The target is a pentapeptide repeat protein (eight copies of the repeat) from Corynebacterium, possibly just one domain of it.

Target sequence: MKSVKSGITRPVLKGGMIESISFEGEDLSNLLSGSAYFRLVSFERAVLVKANFIGSEFKGVSFAFADLRRARFDATNAYDCDFRGADVRGALLPGKPEEYAHHEGMIYDETTEFEY

Starting nanobody (numbered sequentially, not by an antibody scheme): QVQLVESGGGLVQPGGSLRLSCVASGFTISSYSMNWFRQAPGKEREFVAGVGRSGGKTYYADSVKGRFTVSRDDAKNTVYLQMNSLKPEDTGVYYCKRIYRLDGTELWGQGTQVTVSS

This is the structural model for those sequences.
Amino acid sequence: MKSVKSGITRPVLKGGMIESISFEGEDLSNLLSGSAYFRLVSFERAVLVKANFIGSEFKGVSFAFADLRRARFDATNAYDCDFRGADVRGALLPGKPEEYAHHEGMIYDETTEFEY
Amino acid sequence: QVQLVESGGGLVQPGGSLRLSCVASGFTISSYSMNWFRQAPGKEREFVAGVGRSGGKTYYADSVKGRFTVSRDDAKNTVYLQMNSLKPEDTGVYYCKRIYRLDGTELWGQGTQVTVSS
Repeated sequence: MKSVKSGITRPVLKGGMIESISFEGEDLSNLLSGSAYFRLVSFERAVLVKANFIGSEFKGVSFAFADLRRARFDATNAYDCDFRGADVRGALLPGKPEEYAHHEGMIYDETTEFEY
Repeated sequence: QVQLVESGGGLVQPGGSLRLSCVASGFTISSYSMNWFRQAPGKEREFVAGVGRSGGKTYYADSVKGRFTVSRDDAKNTVYLQMNSLKPEDTGVYYCKRIYRLDGTELWGQGTQVTVSS
């Protein structure tokens, strides 16, 4: 995957396994990463505005304090994931906060959707 | 033992239709979201469509939106994928998958081959 700071290209993480990598603090706005499998990955404090994760799997992934506004987790599964302090206004998230490993301090409002 | 078994694949001409079934045994699908994936030779498995439990929202990859319809019949313990207006790029093995959040286990079917060719 190529890390691209704000610009004219949309970052892409192709399908397959993405494991034991840190994207902490990276600007991954508009990321396209559907059908991927993330294991033990950190997106802590990353900017993931409008990221599209459709159909992806997350095991042991941290989104703590990430900017996830308008991100799409359609048809995803998230197990043992950390969402502490994440800003999820306008996003669609997998499951519900009680199912996450951590969810304290999440920033959400009536525009946030949770999928069962 | 729990199991998902796909069926309904086959050879079809471009523009044709197929209906895939995914039958679960050893558990009931009512508590689970269910997804369809496909894999063409030499490519990564990709998401196709998904259907949520209870209230039943559906989700589609952009490449199939408007052409494919996913549905579930919990009384028959079955998920369906209706595929219309098939294209050669839809060729691949189609798998169904159960979404299960409690312990991270994965359950996939064995797959059913779909080939779109003239």

All structures and binding outcomes here were computed, and none was measured in an experiment.

## Step 1: Lys57Arg and Ile99Pro

The binder's Lys57, in CDR2, formed a salt bridge with the target's Glu113, while Ile99, in CDR3, rested against target Asn77. Mutating them to arginine and proline was predicted to impair binding severely, and the starting design remained the running best.

The variant had no reliable placement on the target. Arginine preserves the charge, whereas proline removes a backbone NH and restricts the loop, so Ile99Pro looked the more disruptive, although neither was tested alone.

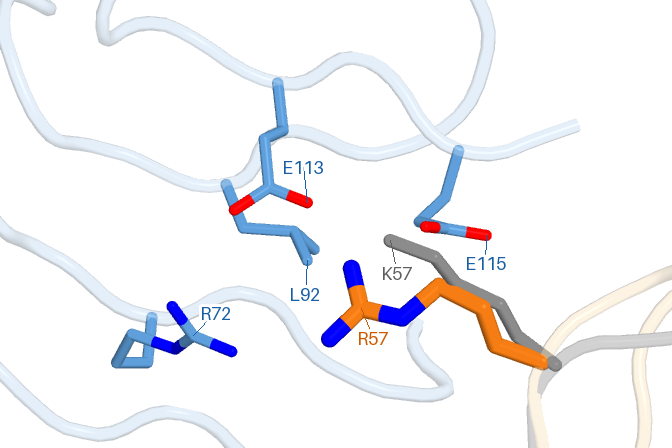
Lys57Arg overlaid on the earlier pose near target Glu113 and Glu115, with the old side chain gray, the new one orange and target residues blue. Only one of the repeated predictions is pictured each time, with dashes for its possible hydrogen bonds; some don't hold up in repeat predictions, and the text doesn't count them.

## Step 2: Lys57Gly and Arg101Pro

Here the lysine paired with target Glu113 became glycine, and CDR3's Arg101, which lay against target Gly95, became proline. The variant scored far below the running best.

No trustworthy complex emerged. Removing two positive charges near acidic target residues could explain that, as could a proline distorting CDR3.

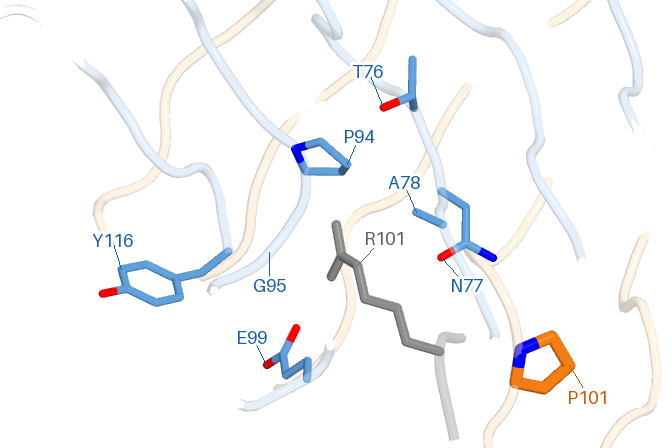
Arg101Pro overlaid on the earlier pose, near target Asn77, Gly95 and Glu99.

## Step 3: Lys97Arg and Arg101Ser

Lys97, at the base of CDR3, made a salt bridge with target Glu57. It was swapped for arginine, while serine replaced the Arg101 next to target Gly95. Predicted binding suffered badly.

The binding mode was again uncertain. Arginine's broader tip may not have fitted where lysine did, or serine may have been too short to stand in for Arg101.

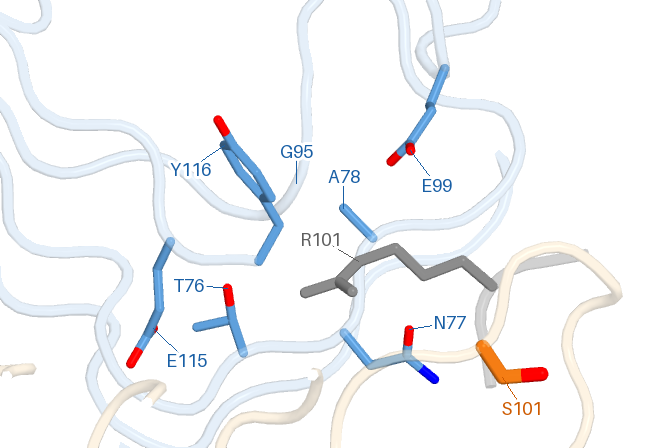
Arg101Ser with target Thr76, Asn77, Gly95 and Glu99.

## Step 4: Ser33Asn, Lys57Arg, Tyr100Arg and Asp103Trp

These mutations spanned all three CDRs. Ser33 had grazed target Tyr116, Lys57 had paired with Glu113, Tyr100 had hydrogen-bonded through its backbone to Asn77, and Asp103 had brushed Tyr79. Together they scored well below the running best.

With no dependable pose, the cause could not be assigned. The CDR3 mutations changed both charge and bulk considerably, which may have unsettled the loop.

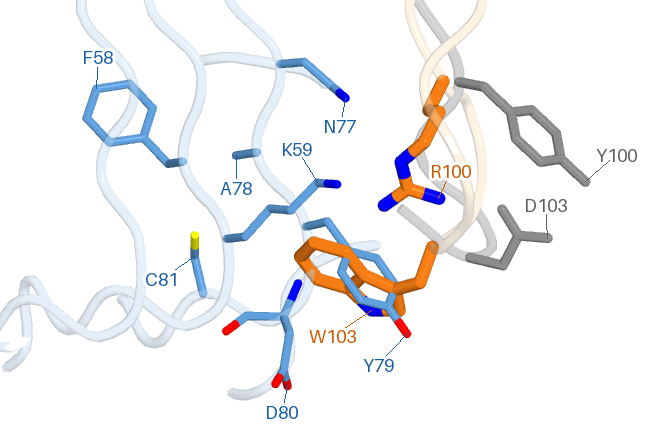
Asp103Trp and Tyr100Arg overlaid on the earlier pose, near target Lys59, Asn77 and Tyr79.

## Step 5: Lys57Pro and Lys97Arg

This step changed the binder lysines that paired with target Glu113 and Glu57. The pair of mutations was predicted to impair binding greatly.

The nanobody could not be placed with any certainty. Proline removed a charge and may have strained CDR2. Lys97Arg had now appeared in two low-scoring variants, which made it suspect without isolating it.

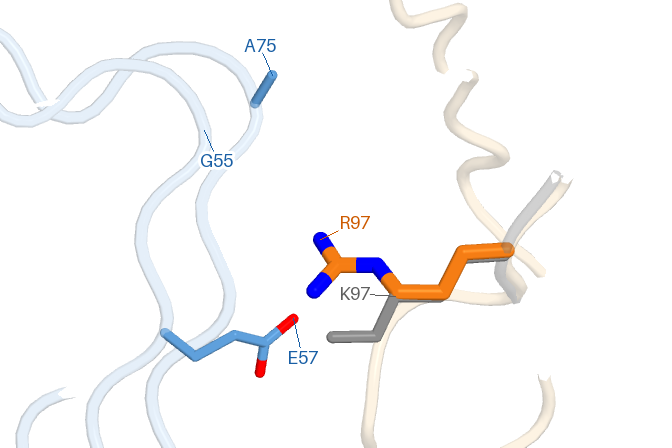
Lys97Arg overlaid on the earlier pose, beside target Gly55, Glu57 and Ala75.

## Step 6: Tyr59Asn and Gly104Lys

The binder's Tyr59, in CDR2, lay across target Asp74, Ala75 and Glu115, and hydrogen-bonded to that glutamate. In CDR3, Gly104 made a backbone hydrogen bond to target Lys59. With asparagine and lysine in their places, the design fell far below the running best.

There was no credible pose to inspect. Asparagine offers much less packing surface than tyrosine, and the new lysine might have been repelled by the target's Lys59.

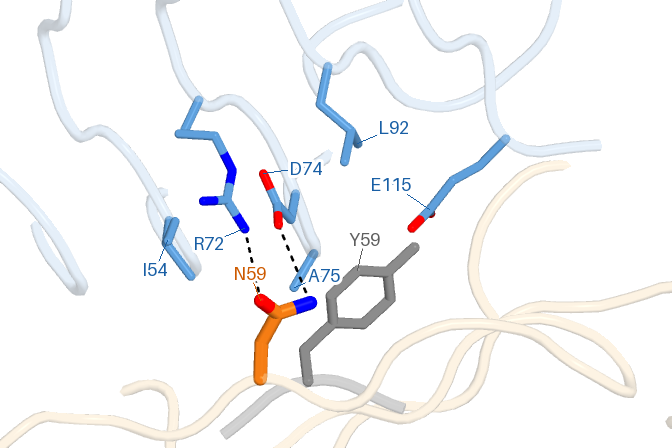
Tyr59Asn with target Ile54, Asp74, Ala75 and Glu115.

## Step 7: Tyr100Val

The binder's Tyr100, whose backbone bonded to target Asn77, was mutated on its own. Valine there was predicted to impair binding sharply.

The backbone bond survived. Elsewhere, binder Leu102 gained contact with target Glu99, and framework Glu44 lost contact with target Gly15. These shifts hardly explained so large a drop. Perhaps the aromatic ring had supported the shape of CDR3.

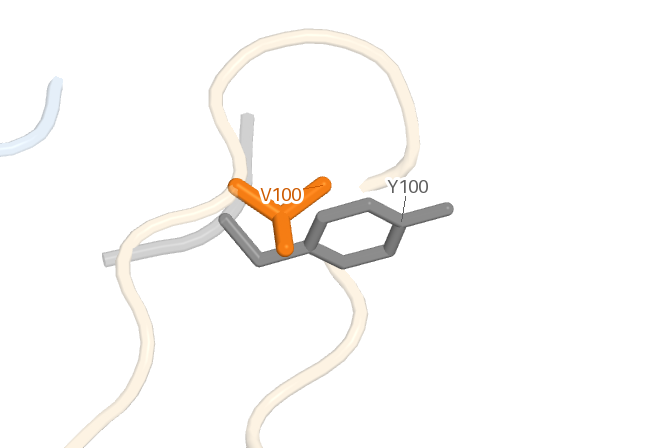
Tyr100Val, with no target residue close enough to be drawn.

## Step 8: Asp103Ser and Gly104Pro

Of these CDR3 neighbors, Asp103 only skimmed target Tyr79, and Gly104 supplied the backbone bond to target Lys59. The double mutant scored above the starting design and became the running best.

Ser103 touched Tyr79 just as lightly. Pro104 retained the bond to Lys59 and added packing against Tyr79. Proline often sits well on aromatic rings and may also have stiffened the loop in a useful shape, though removing the aspartate's charge could have contributed.

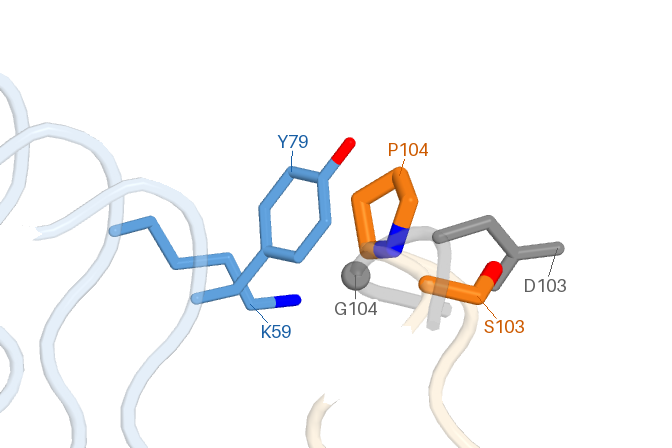
Gly104Pro and Asp103Ser next to target Lys59 and Tyr79.

## Step 9: Pro104Leu

Leucine replaced the newly adopted proline, which bonded to target Lys59 and leaned on Tyr79. The result scored far below the running best, so proline stayed.

Leu104 touched both target residues, but the backbone hydrogen bond was gone. Hydrophobic contact alone was evidently insufficient, suggesting that backbone geometry mattered here.

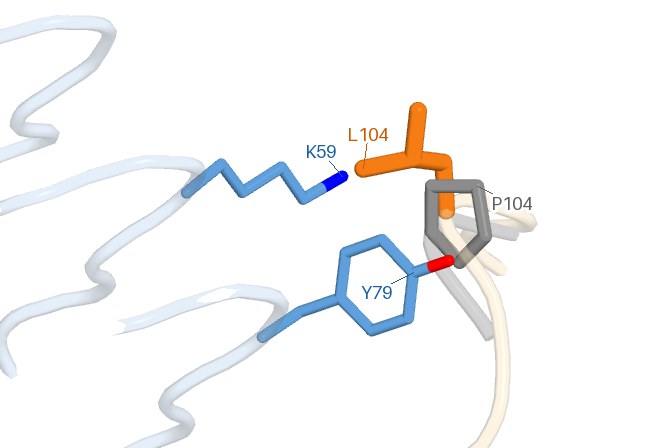
Pro104Leu beside target Lys59 and Tyr79.

## Step 10: Ser33Gly

Ser33, in CDR1, had only a glancing contact with target Tyr116. Removing its side chain left predicted binding essentially unchanged, and the running best kept its serine.

Gly33 made no lasting contact with the target, so the serine's light touch had probably contributed little.

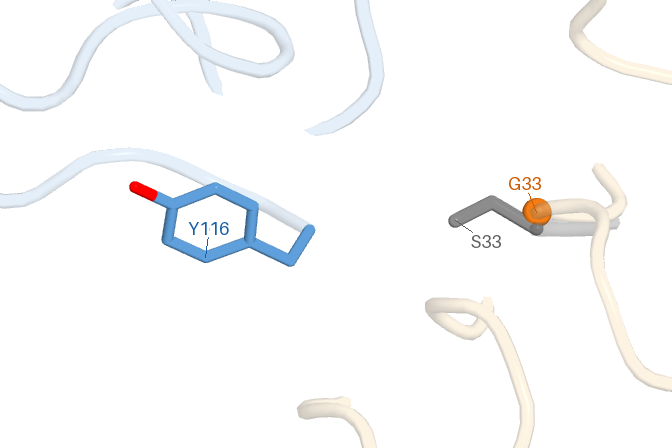
Ser33Gly near target Tyr116.

## Step 11: Ser33Val

The same serine at the edge of target Tyr116 was next mutated to valine. This scored below the running best and was not kept.

Val33 grazed Tyr116 much as serine had, so the contacts did not explain the decline. A branched, nonpolar side chain may have suited the spot poorly.

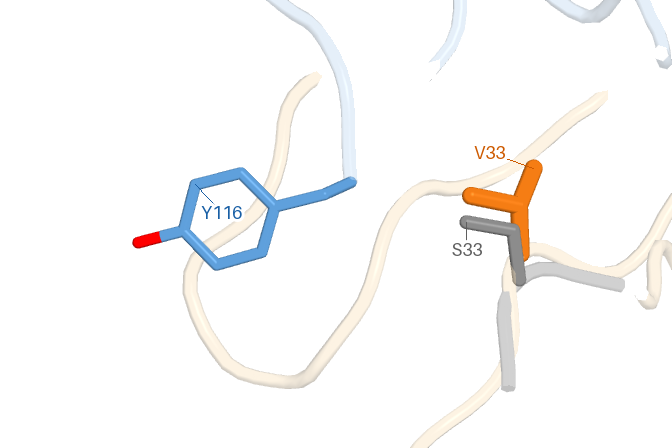
Ser33Val near target Tyr116.

## Step 12: Gly52Arg, Tyr59Val, Leu102Gly and Thr105Ile

Neither Gly52 in CDR2 nor Thr105 in CDR3 had a stable target contact. Tyr59 covered target Asp74, Ala75 and Glu115, and Leu102 touched target Glu99. The combination was predicted to improve binding, and all four mutations entered the running best.

Arg52 lay against Glu115 and formed a salt bridge with it, taking over the partner that Tyr59 had hydrogen-bonded. Val59 packed against target Ile54 and Asp74, Gly102 made a backbone bond to Asn77, and Ile105 remained off the interface.

The binder's Arg101 also rearranged. It gave up target Pro94 and a bond to the Thr76 backbone, and gained contact with Tyr116 and a salt bridge to Glu99. Binder Lys57 lost its salt bridge to Glu113. The smaller residues at 59 and 102 plausibly made room for the arginines to reach glutamates, but no single mutation could be credited.

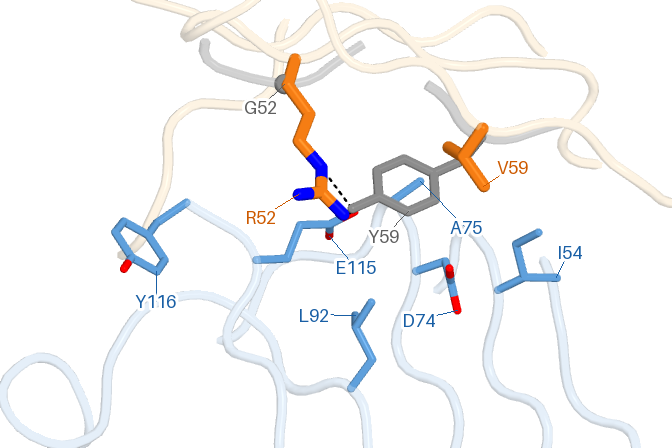
Tyr59Val and Gly52Arg with target Ile54, Asp74, Ala75 and Glu115.

## Step 13: Arg52Gly and Pro104Gly

Two binder positions returned to glycine: Arg52, the partner of target Glu115, and Pro104, which engaged target Lys59 and Tyr79. This was predicted to impair binding heavily, and both residues were retained.

Gly52 merely brushed Tyr116, Gly104 had no consistent contact, and the nanobody shifted. Binder residues 102 and 103 lost their backbone bonds to Asn77, and Arg101 left Tyr116. New contacts from binder Arg45 to target Tyr37, Arg53 to Glu99 and Lys57 to Glu113 did not compensate. One or both of the replaced residues probably helped anchor the pose.

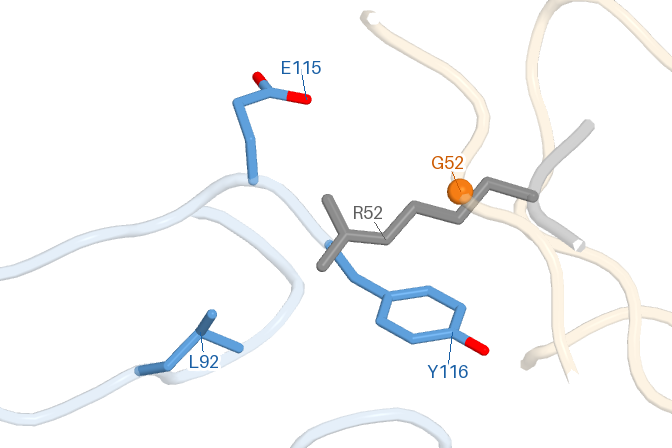
Arg52Gly with target Leu92, Glu115 and Tyr116.

## Step 14: Asn35Phe, Val59Ile, Ile99Asn and Arg101Thr

Asn35, in CDR1, hydrogen-bonded to the backbone of target Ala75. Val59 touched Ile54 and Asp74, Ile99 rested on Asn77, and Arg101 ran along Gly95 and Tyr116 while pairing with Glu99. The variant scored far below the running best.

Phe35 contacted Ala75 and Glu115 but could not supply the hydrogen bond. Ile59 kept only Asp74, and Asn99 bonded to the backbone of Thr76. Thr101 touched target Gly95, Glu99 and Tyr100 without a salt bridge. The backbone bonds from binder 102 and 103 to Asn77 also disappeared. The combined loss of polar contacts was a likely cause.

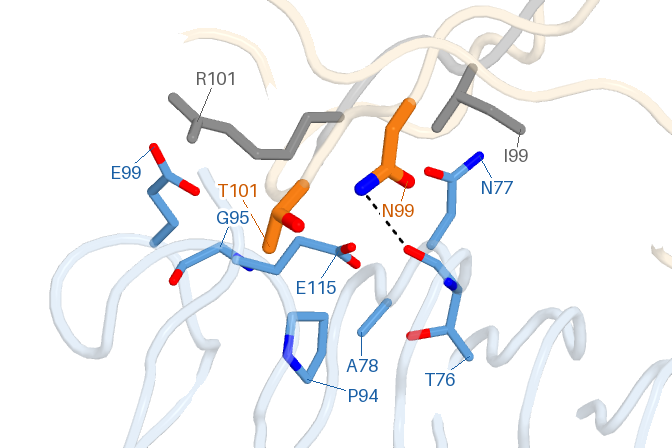
Arg101Thr and Ile99Asn near target Thr76, Asn77, Gly95 and Glu99.

## Step 15: Ser33Asn

In the running best, Ser33 no longer held any steady contact with the target. Asparagine, this time introduced alone, was predicted to improve binding and was carried forward.

Asn33 only just reached target Glu115, too little to explain the gain clearly. A polar amide may have suited this acidic neighborhood better than the residues tried earlier, although glycine and valine were tested on a different background.

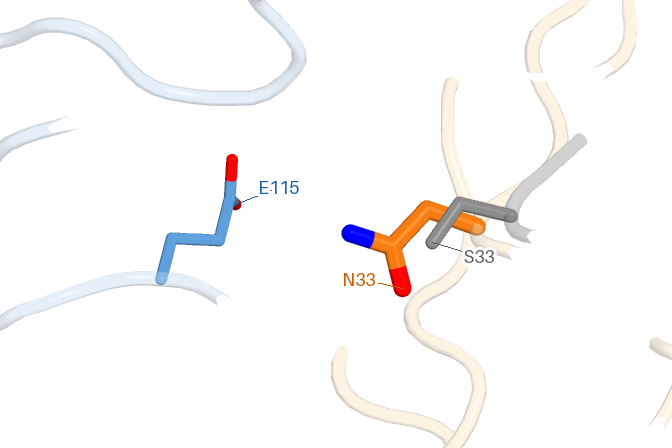
Ser33Asn near target Glu115.

## Step 16: Lys97Gly and Arg101Lys

Binder Lys97 still paired with target Glu57, and Arg101 paired with Glu99 while lying against Gly95 and Tyr116. Glycine and lysine in these positions scored far below the running best.

No convincing pose remained. Lysine kept the charge at 101, so losing the Glu57 salt bridge was the more obvious suspect, but arginine's flat, hydrogen-bonding tip may also have mattered.

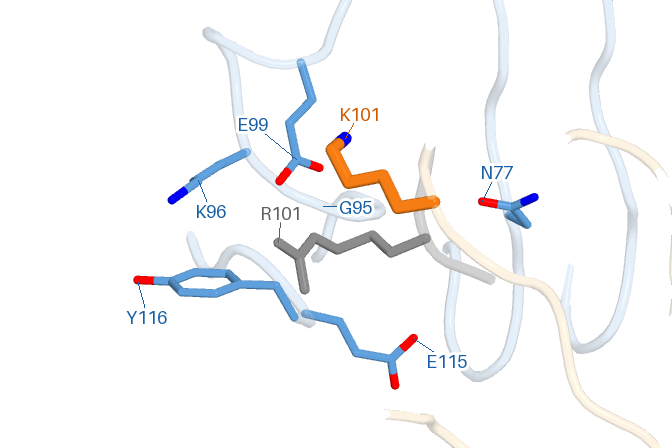
Arg101Lys overlaid on the earlier pose, near target Gly95, Glu99 and Tyr116.

## The overall best design

The design from step 15 was the overall best and scored far above the start. It carried Ser33Asn, Gly52Arg, Tyr59Val, Leu102Gly, Asp103Ser, Gly104Pro and Thr105Ile. Its interface was confidently predicted and again included the salt bridge from binder Lys57 to target Glu113.

Final sequence: QVQLVESGGGLVQPGGSLRLSCVASGFTISSYNMNWFRQAPGKEREFVAGVRRSGGKTVYADSVKGRFTVSRDDAKNTVYLQMNSLKPEDTGVYYCKRIYRGSPIELWGQGTQVTVSS

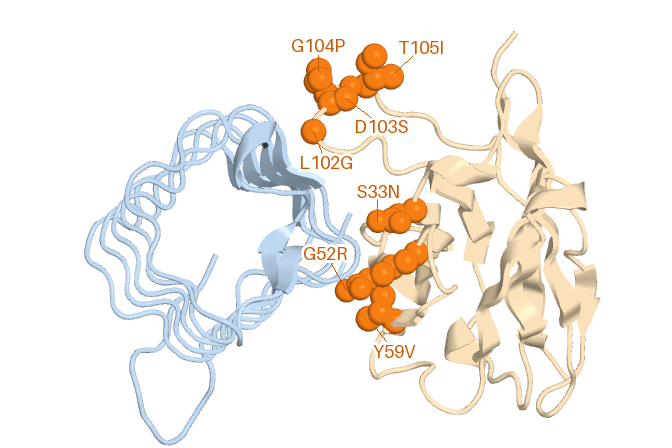
The final complex, with the target pale blue, the binder pale orange and side chains that differ from the start as orange spheres.

## What this target wants from a binder

The predictions favored positive side chains facing the target's glutamates: Lys97 for Glu57, Arg101 for Glu99, Arg52 for Glu115 and Lys57 for Glu113. Every variant that replaced one of these scored far lower, although each carried other mutations, and step 12 improved despite losing the Glu113 pairing.

They also favored a CDR3 backbone able to hydrogen-bond to the target, with Tyr100, Gly102 and Ser103 meeting Asn77 and Pro104 meeting Lys59. Around these, Ile99 packed against target Asn77, Pro104 against Tyr79, and acidic Glu106 engaged Lys59 and Tyr37.

Outside CDR3, the best design used aromatic framework Phe47 over target Ile54, Gly55 and Ala75, with its backbone bonded to Ser35. Compact Val59 sat against Ile54 and Asp74, Asn35 bonded to the Ala75 backbone, and polar asparagine did best at position 33.

The clearest things to avoid, each predicted to impair binding on its own, were valine at binder position 100, leucine at 104 and, less severely, valine at 33. Proline was favored at 104, but at 57, 99 and 101 it appeared only in variants that scored far lower.